# Redesigning an antibody Fv against a KTSC domain-containing protein

A tyrosine on a helix, surrounded by heavy-chain loops, is the landmark of this site on a KTSC domain-containing protein from Flavobacteriaceae. All structures and effects on binding described here are computed, reflecting a model's judgement of the interface, and none is measured.

Target sequence: MERYRNSSGNSPITHFHISDNSISVWFKDGKKNPYIYPVYEIGNYHFQQLIQRAISGKGLSSYINQNVRNDFIK

Starting Fv: VH: QVQLQESGPGLVKPSETLSLTCTVSGGSISSGNHQWGWIRQPPGKGLEWIGSIADEENIFYNPSLKSRVTISVDTSKNQFSLKMNSMTAADTAVYYCARWGPPPRRRRRRRPQDDFAYWGQGTLVTVSS VL: QSALTQPPSVSGAPGQRVAISCTGSSANGGRFPLFHWYQQLPRTAPKLLIYGNSNRASGVPDRFSGSQSGTSASLVITGLQPEDEADYFCQSLDIKQLLQVFGTGTKVTVL

Binder residues are labelled HC (heavy chain) or LC (light chain), and unlabelled residues belong to the target. Numbering is sequential along each chain.

Initially, HC gathers around that tyrosine, Tyr45, and contacts helical Gln49, Gln52 and Arg53. LC meets helical Asn44, Gln48, Ile51 and Ile55, and Asp20 in a loop. Each round mutates the best design so far, called the template.

## Round 1: LC L93G and LC L98S

In CDR-L3, LC Leu93 rests against Gln48, and LC Leu98 against Gln52 and Ile55. There is reason to expect that shrinking both weakens binding, so the template stands. The glycine makes no lasting contact and the serine only grazes Gln52. The binder shifts, costing HC Gln35 its hydrogen bonds to Tyr45 and Gln52. The leucines' bulk probably helps seat the Fv.

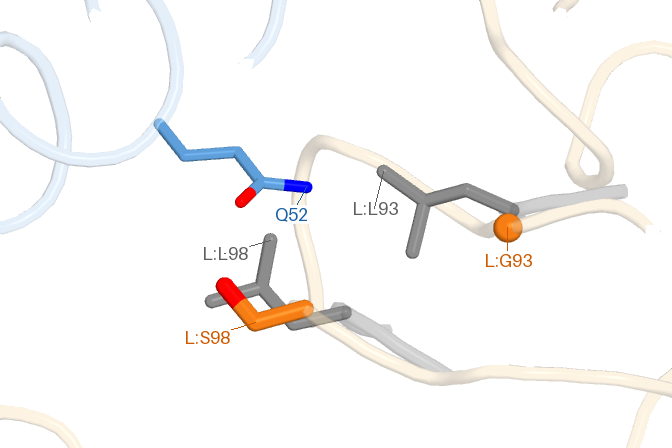
LC L98S and L93G near Gln52, with the old binder laid onto the new pose (old side chains gray, new orange, target blue). Here and below, any dashes link polar atoms that lie close in one sampled model; the text goes by what most predictions agree on, which may be fewer bonds.

## Round 2: HC F60Y and HC W100Y

HC Phe60 in CDR-H2 lies against Gln52, and HC Trp100 in CDR-H3 against Tyr45. With tyrosine at both positions, predicted binding improves, and this becomes the template. Both rings keep their partners, while HC Arg110 gains a salt bridge to Glu41. Tyrosine may suit this polar surface by combining a ring with a hydroxyl, though neither mutation is tested alone.

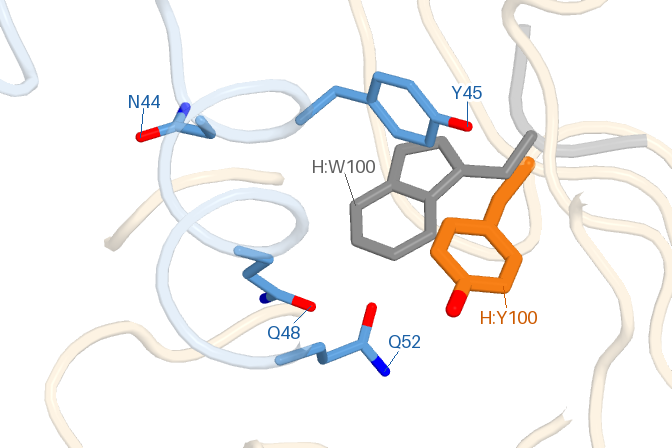
HC W100Y with Asn44, Tyr45, Gln48 and Gln52.

## Round 3: HC H34P and HC P103A

HC His34 in CDR-H1 makes a backbone hydrogen bond to Tyr45, while HC Pro103 in CDR-H3 has no persistent contact. The variant is predicted to outperform the template and replaces it. HC Pro34 only brushes Tyr45, and HC Ala103 stays clear. HC Asn33 gains a backbone hydrogen bond to Gln49, and the Glu41 salt bridge disappears. The benefit may lie in loop shape.

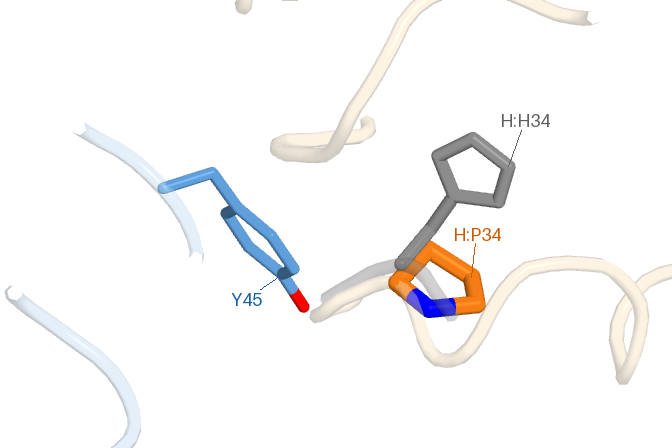
HC H34P beside Tyr45.

## Round 4: HC P34I and HC G101W

HC Pro34 and HC Gly101, in CDR-H3, both skim Tyr45. The binder carrying these larger residues falls short of the template in predicted binding and is set aside. The isoleucine makes a backbone hydrogen bond to Tyr45, and the tryptophan meets Tyr45 and Gln48. However, HC Pro102 leaves Tyr45 and HC Asn33 loses its bond to Gln49, suggesting that added bulk displaces existing contacts.

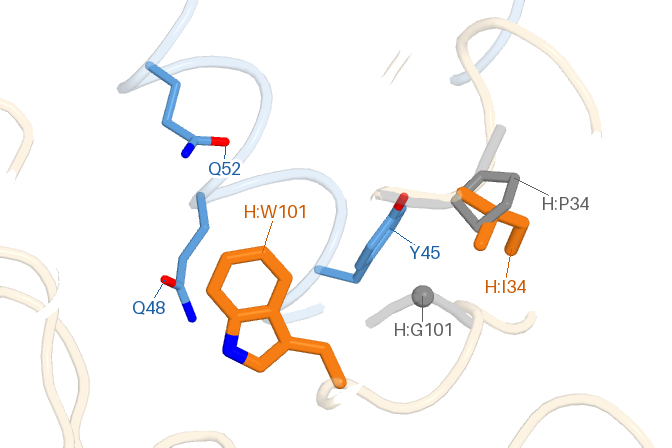
HC G101W and P34I with Tyr45, Gln48 and Gln52, the old binder laid onto the new pose.

## Round 5: HC D115F and LC R31D

HC Asp115 in CDR-H3 hydrogen-bonds to the backbone of Asn44 and Tyr45. LC Arg31 in CDR-L1 bonds to the Ile18 backbone and forms a salt bridge with Asp20. Introducing these mutations sharply lowers predicted affinity, and they are discarded. No reliable pose emerges. Placing an acid opposite Asp20 is plausibly repulsive, and phenylalanine cannot supply the aspartate's hydrogen bonds.

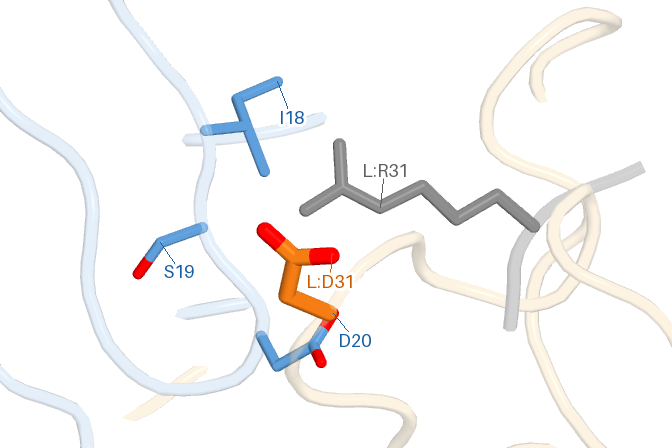
LC R31D near Ile18, Ser19 and Asp20, with the variant laid onto the earlier pose.

## Round 6: HC Y100I and LC L93I

HC Tyr100 lies against Tyr45 and hydrogen-bonds to Gln48, while LC Leu93 now only grazes Gln48, Ile51 and Gln52. These isoleucines can be expected to weaken binding greatly, so the template stays. In a shifted pose, LC Ile93 contacts Gln48 but HC Ile100 scarcely reaches Tyr45. A short, branched, nonpolar side chain probably lacks the tyrosine's reach and polarity.

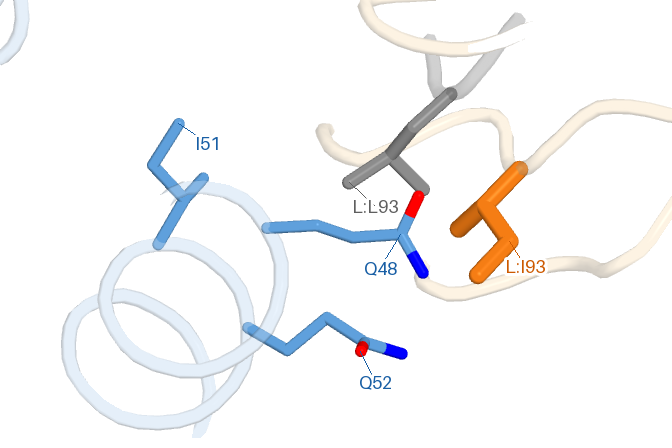
LC L93I with Gln48, Ile51 and Gln52.

## Round 7: HC D55N and HC P102A

HC Asp55 in CDR-H2 forms a salt bridge with Arg53, and HC Pro102 sits against Tyr45. Predicted binding stays about where it was, and the template is kept. The neutral asparagine hardly contacts Arg53, while alanine still meets Tyr45. The salt bridge thus appears dispensable here, and a small side chain seems sufficient at HC 102.

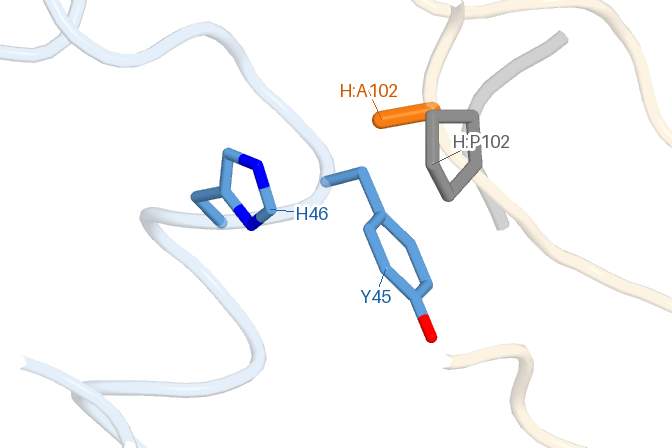
HC P102A with Tyr45 and His46.

## Round 8: HC G101P and LC L34I

HC Gly101 skims Tyr45, and LC Leu34 in CDR-L1 rests on Asn44 and Phe47. The variant is predicted to underperform the template badly and is dropped. The proline has no stable contact, and the isoleucine turns to Asn44, Tyr45 and Gln48. As the binder moves, HC Asn33 and HC Gln35 each lose a backbone hydrogen bond. Proline may forbid a conformation that glycine permits.

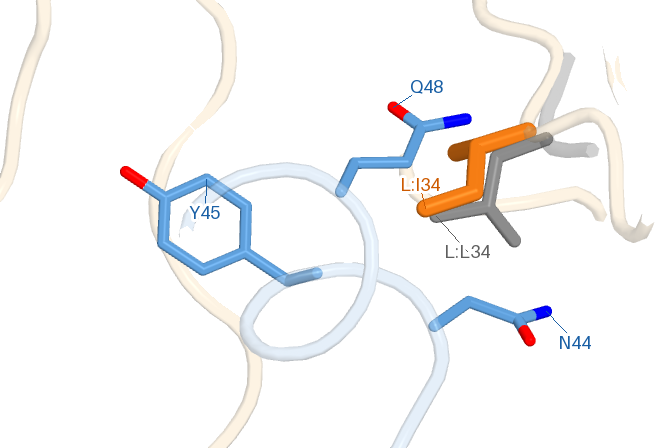
LC L34I with Asn44, Tyr45 and Gln48, the old binder laid onto the new pose.

## Round 9: HC Y100R and LC G52D

HC Tyr100 engages Tyr45 and Gln48, while LC Gly52 in CDR-L2 just reaches Asn44. A binder carrying both mutations roughly matches the template in modelled binding and is not adopted. The pose shifts, with arginine lying against Tyr45 but losing Gln48, and aspartate hydrogen-bonding to Asn44. Arginine's long, flat-tipped side chain may stand in for the ring, or the new bond may offset a loss.

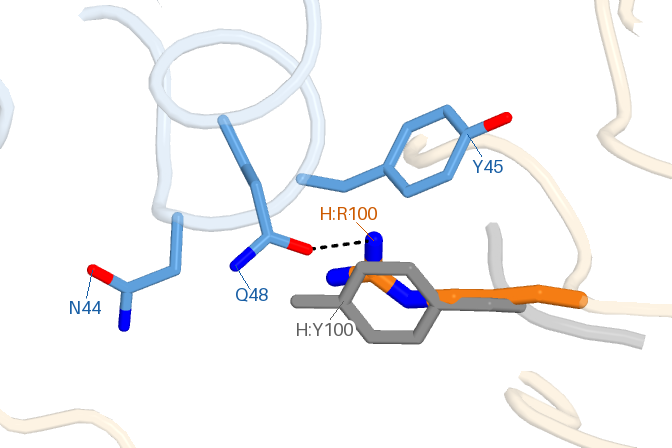
HC Y100R with Asn44, Tyr45 and Gln48.

## Round 10: HC N58K and HC P102L

HC Asn58 in CDR-H2 lightly touches Arg53, Ser56, Lys58 and Gly59, and HC Pro102 contacts Tyr45. Introducing the pair greatly reduces predicted affinity, so the template remains. The complex cannot be modelled with confidence. Lysine would bring positive charge toward Arg53 and Lys58, and leucine may crowd a space that accepts proline or alanine.

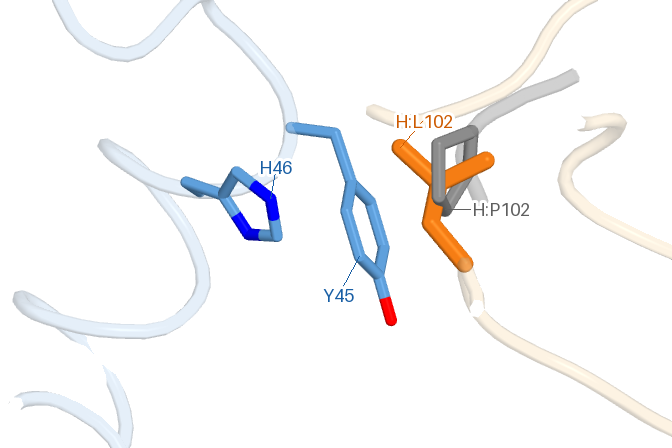
HC P102L with Tyr45 and His46.

## Round 11: HC P34N and HC F116E

HC Pro34 brushes Tyr45, whereas HC Phe116 in CDR-H3 makes no regular target contact. There is reason to expect much weaker binding from this pair, which is not retained. Direct contacts at both positions change little, but the binder shifts and HC Asn33 loses its bond to Gln49. As in round 4, removing the proline may disturb CDR-H1.

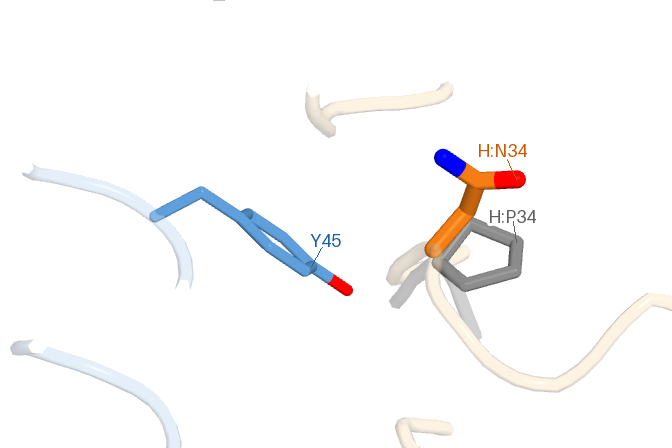
HC P34N beside Tyr45.

## Round 12: HC D115P and LC I95L

HC Asp115 bonds to the backbone of Asn44 and Tyr45, and LC Ile95 in CDR-L3 touches Ile18 and Ile51. Predicted binding holds roughly steady, leaving the template in place. Proline gives up the hydrogen bonds but stays against Tyr45, leucine moves to Ile55, and LC Tyr51 meets Asn44. The aspartate's bonds appear replaceable, which casts more suspicion on LC R31D in round 5.

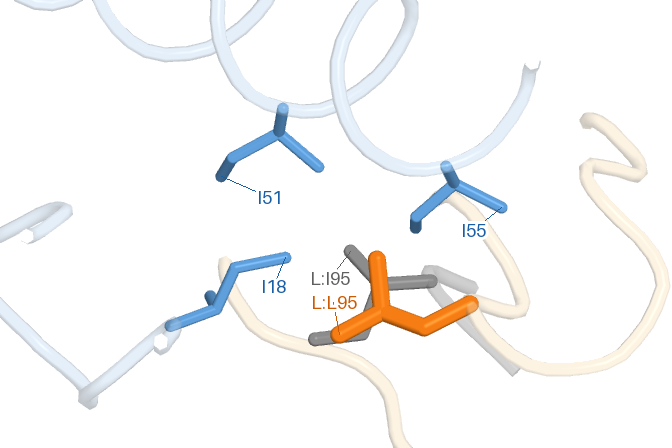
LC I95L with Ile18, Ile51 and Ile55.

## Round 13: HC Y100F and HC R110P

HC Tyr100 contacts Tyr45 and donates or accepts a hydrogen bond at Gln48, while HC Arg110 in CDR-H3 now has no consistent partner. The variant is computed to bind far less well than the template and is rejected. Phenylalanine only grazes Tyr45, and the displaced binder loses backbone hydrogen bonds from HC Asn33 and HC Gln35. The missing hydroxyl may matter, but the proline, which stays off the target, could also distort the loop.

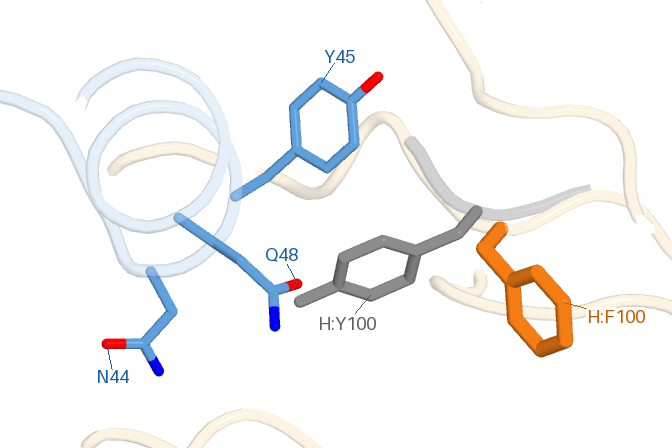
HC Y100F with Asn44, Tyr45 and Gln48.

## Round 14: HC D55P and LC L98I

HC Asp55 pairs with Arg53, and LC Leu98 covers Gln52 and Ile55. With these mutations the binder trails the template widely in predicted binding, so neither is kept. Isoleucine retains both partners and adds Ser56, but proline loses the target. Since asparagine is tolerated without the salt bridge, backbone strain from proline is a likelier cause than lost charge.

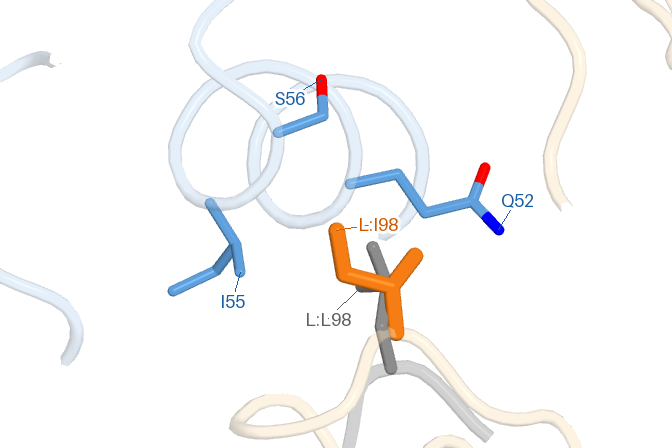
LC L98I with Gln52, Ile55 and Ser56.

## Round 15: HC F116E and LC Q100W

HC Phe116 lies away from the target, and LC Gln100 in CDR-L3 skims Gln48 and Gln52. Introducing these mutations raises predicted affinity, giving a new template. The tryptophan settles against Gln48, as does LC Leu34, while HC Glu57 gains a backbone hydrogen bond to Lys58. The broad indole ring is the more plausible contributor, because HC Glu116 makes no lasting contact and also appears in the unfavorable pair of round 11.

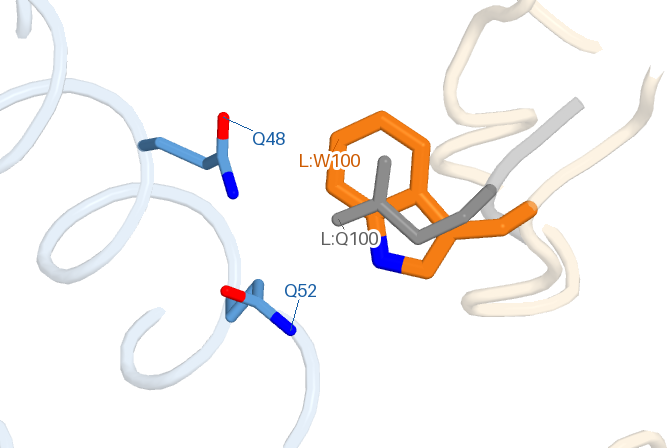
LC Q100W with Gln48 and Gln52.

## Round 16: HC A54L and LC R31H

HC Ala54 in CDR-H2 just reaches Gln49 and Arg53, while LC Arg31 holds Ile18 and Asp20. Binding is expected to be much weaker with this pair, and the template stands. Leucine meets Gln49, apparently displacing HC Gln35. Histidine, shorter than arginine and mostly neutral, loses both partners. HC Asn33 regains the Gln49 bond it lost in round 15, evidently without compensating.

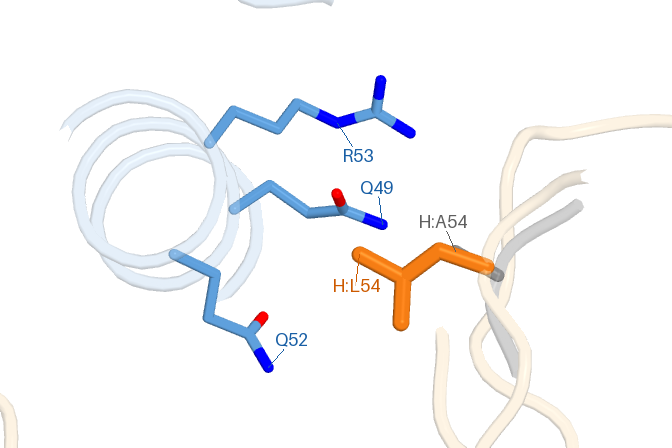
HC A54L with Gln49, Gln52 and Arg53.

## Round 17: HC Y60T and LC Y51N

HC Tyr60 rests on Gln52, and the framework residue LC Tyr51 on Asn44. When both rings are removed, predicted binding deteriorates greatly, so the tyrosines stay. Asparagine gains hydrogen bonds to Asn44, but threonine loses Gln52, and contacts with Lys58 and Ile42 vanish elsewhere. The new bonds seem unable to replace the lost aromatic surface.

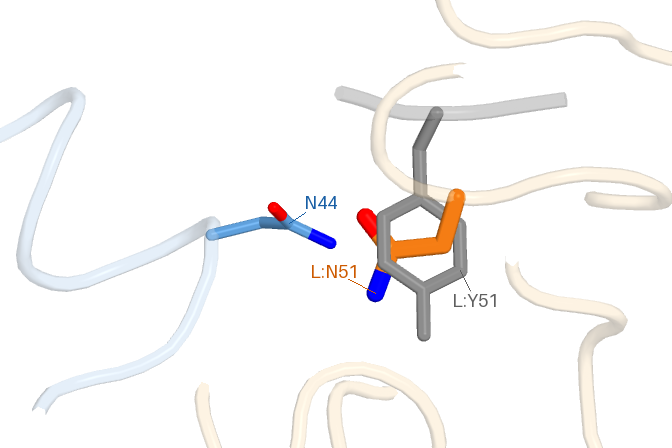
LC Y51N beside Asn44.

## Round 18: HC D55E and HC G101N

HC Asp55 pairs with Arg53, and HC Gly101 brushes Tyr45. The variant is predicted to fall far below the template and is discarded. Glutamate keeps the salt bridge and asparagine hydrogen-bonds to Gln48, yet the pose shifts and HC Tyr100 leaves Tyr45. Either a longer acid or the loss of glycine could push the loops out of place.

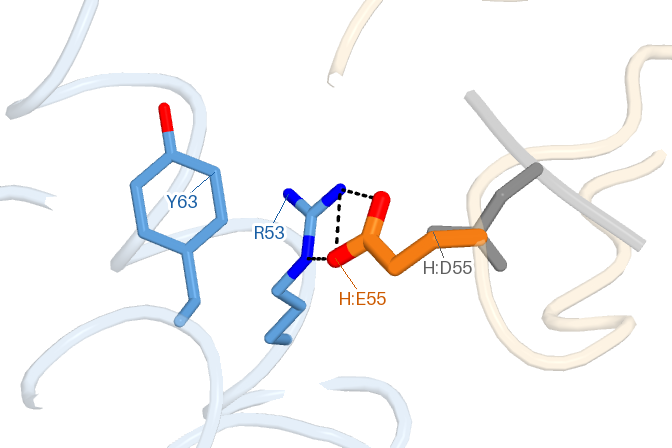
HC D55E with Arg53 and Tyr63.

## What the target wants from a binder

The best design comes from round 15 and carries HC H34P, F60Y, W100Y, P103A and F116E with LC Q100W. Its interface is modelled confidently, and its predicted binding is far better than at the start.

Final Fv: VH: QVQLQESGPGLVKPSETLSLTCTVSGGSISSGNPQWGWIRQPPGKGLEWIGSIADEENIYYNPSLKSRVTISVDTSKNQFSLKMNSMTAADTAVYYCARYGPAPRRRRRRRPQDDEAYWGQGTLVTVSS VL: QSALTQPPSVSGAPGQRVAISCTGSSANGGRFPLFHWYQQLPRTAPKLLIYGNSNRASGVPDRFSGSQSGTSASLVITGLQPEDEADYFCQSLDIKQLLWVFGTGTKVTVL

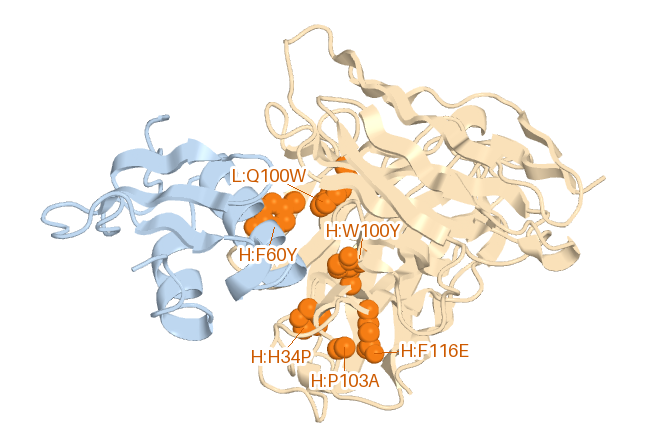
The final complex, with the target pale blue, the binder pale orange and side chains that differ from the start as orange spheres.

Because mutations come in pairs, individual preferences remain inferences. The predictions favor enclosing Tyr45 with tyrosine at HC 100, a small residue at HC 102 and backbone hydrogen bonds from HC Asn33 and HC Gln35. Proline at HC 34 and glycine at HC 101 seem to support this arrangement, since every variant replacing either is predicted to bind worse.

Along the helix, they favor broad rings against amide side chains: LC Trp100 on Gln48, HC Tyr60 on Gln52 and LC Tyr51 on Asn44. Aliphatic residues at LC 34, 95 and 98 cover Phe47, Ile51 and Ile55. Asp20 appears to want the long, positive LC Arg31, whereas Arg53 accepts aspartate or asparagine at HC 55.

The predictions argue against placing like charges together, shrinking the CDR-L3 leucines, and adding bulk at HC 54, 101 or 102. A new hydrogen bond seems of little value if the grip on Tyr45 loosens in exchange.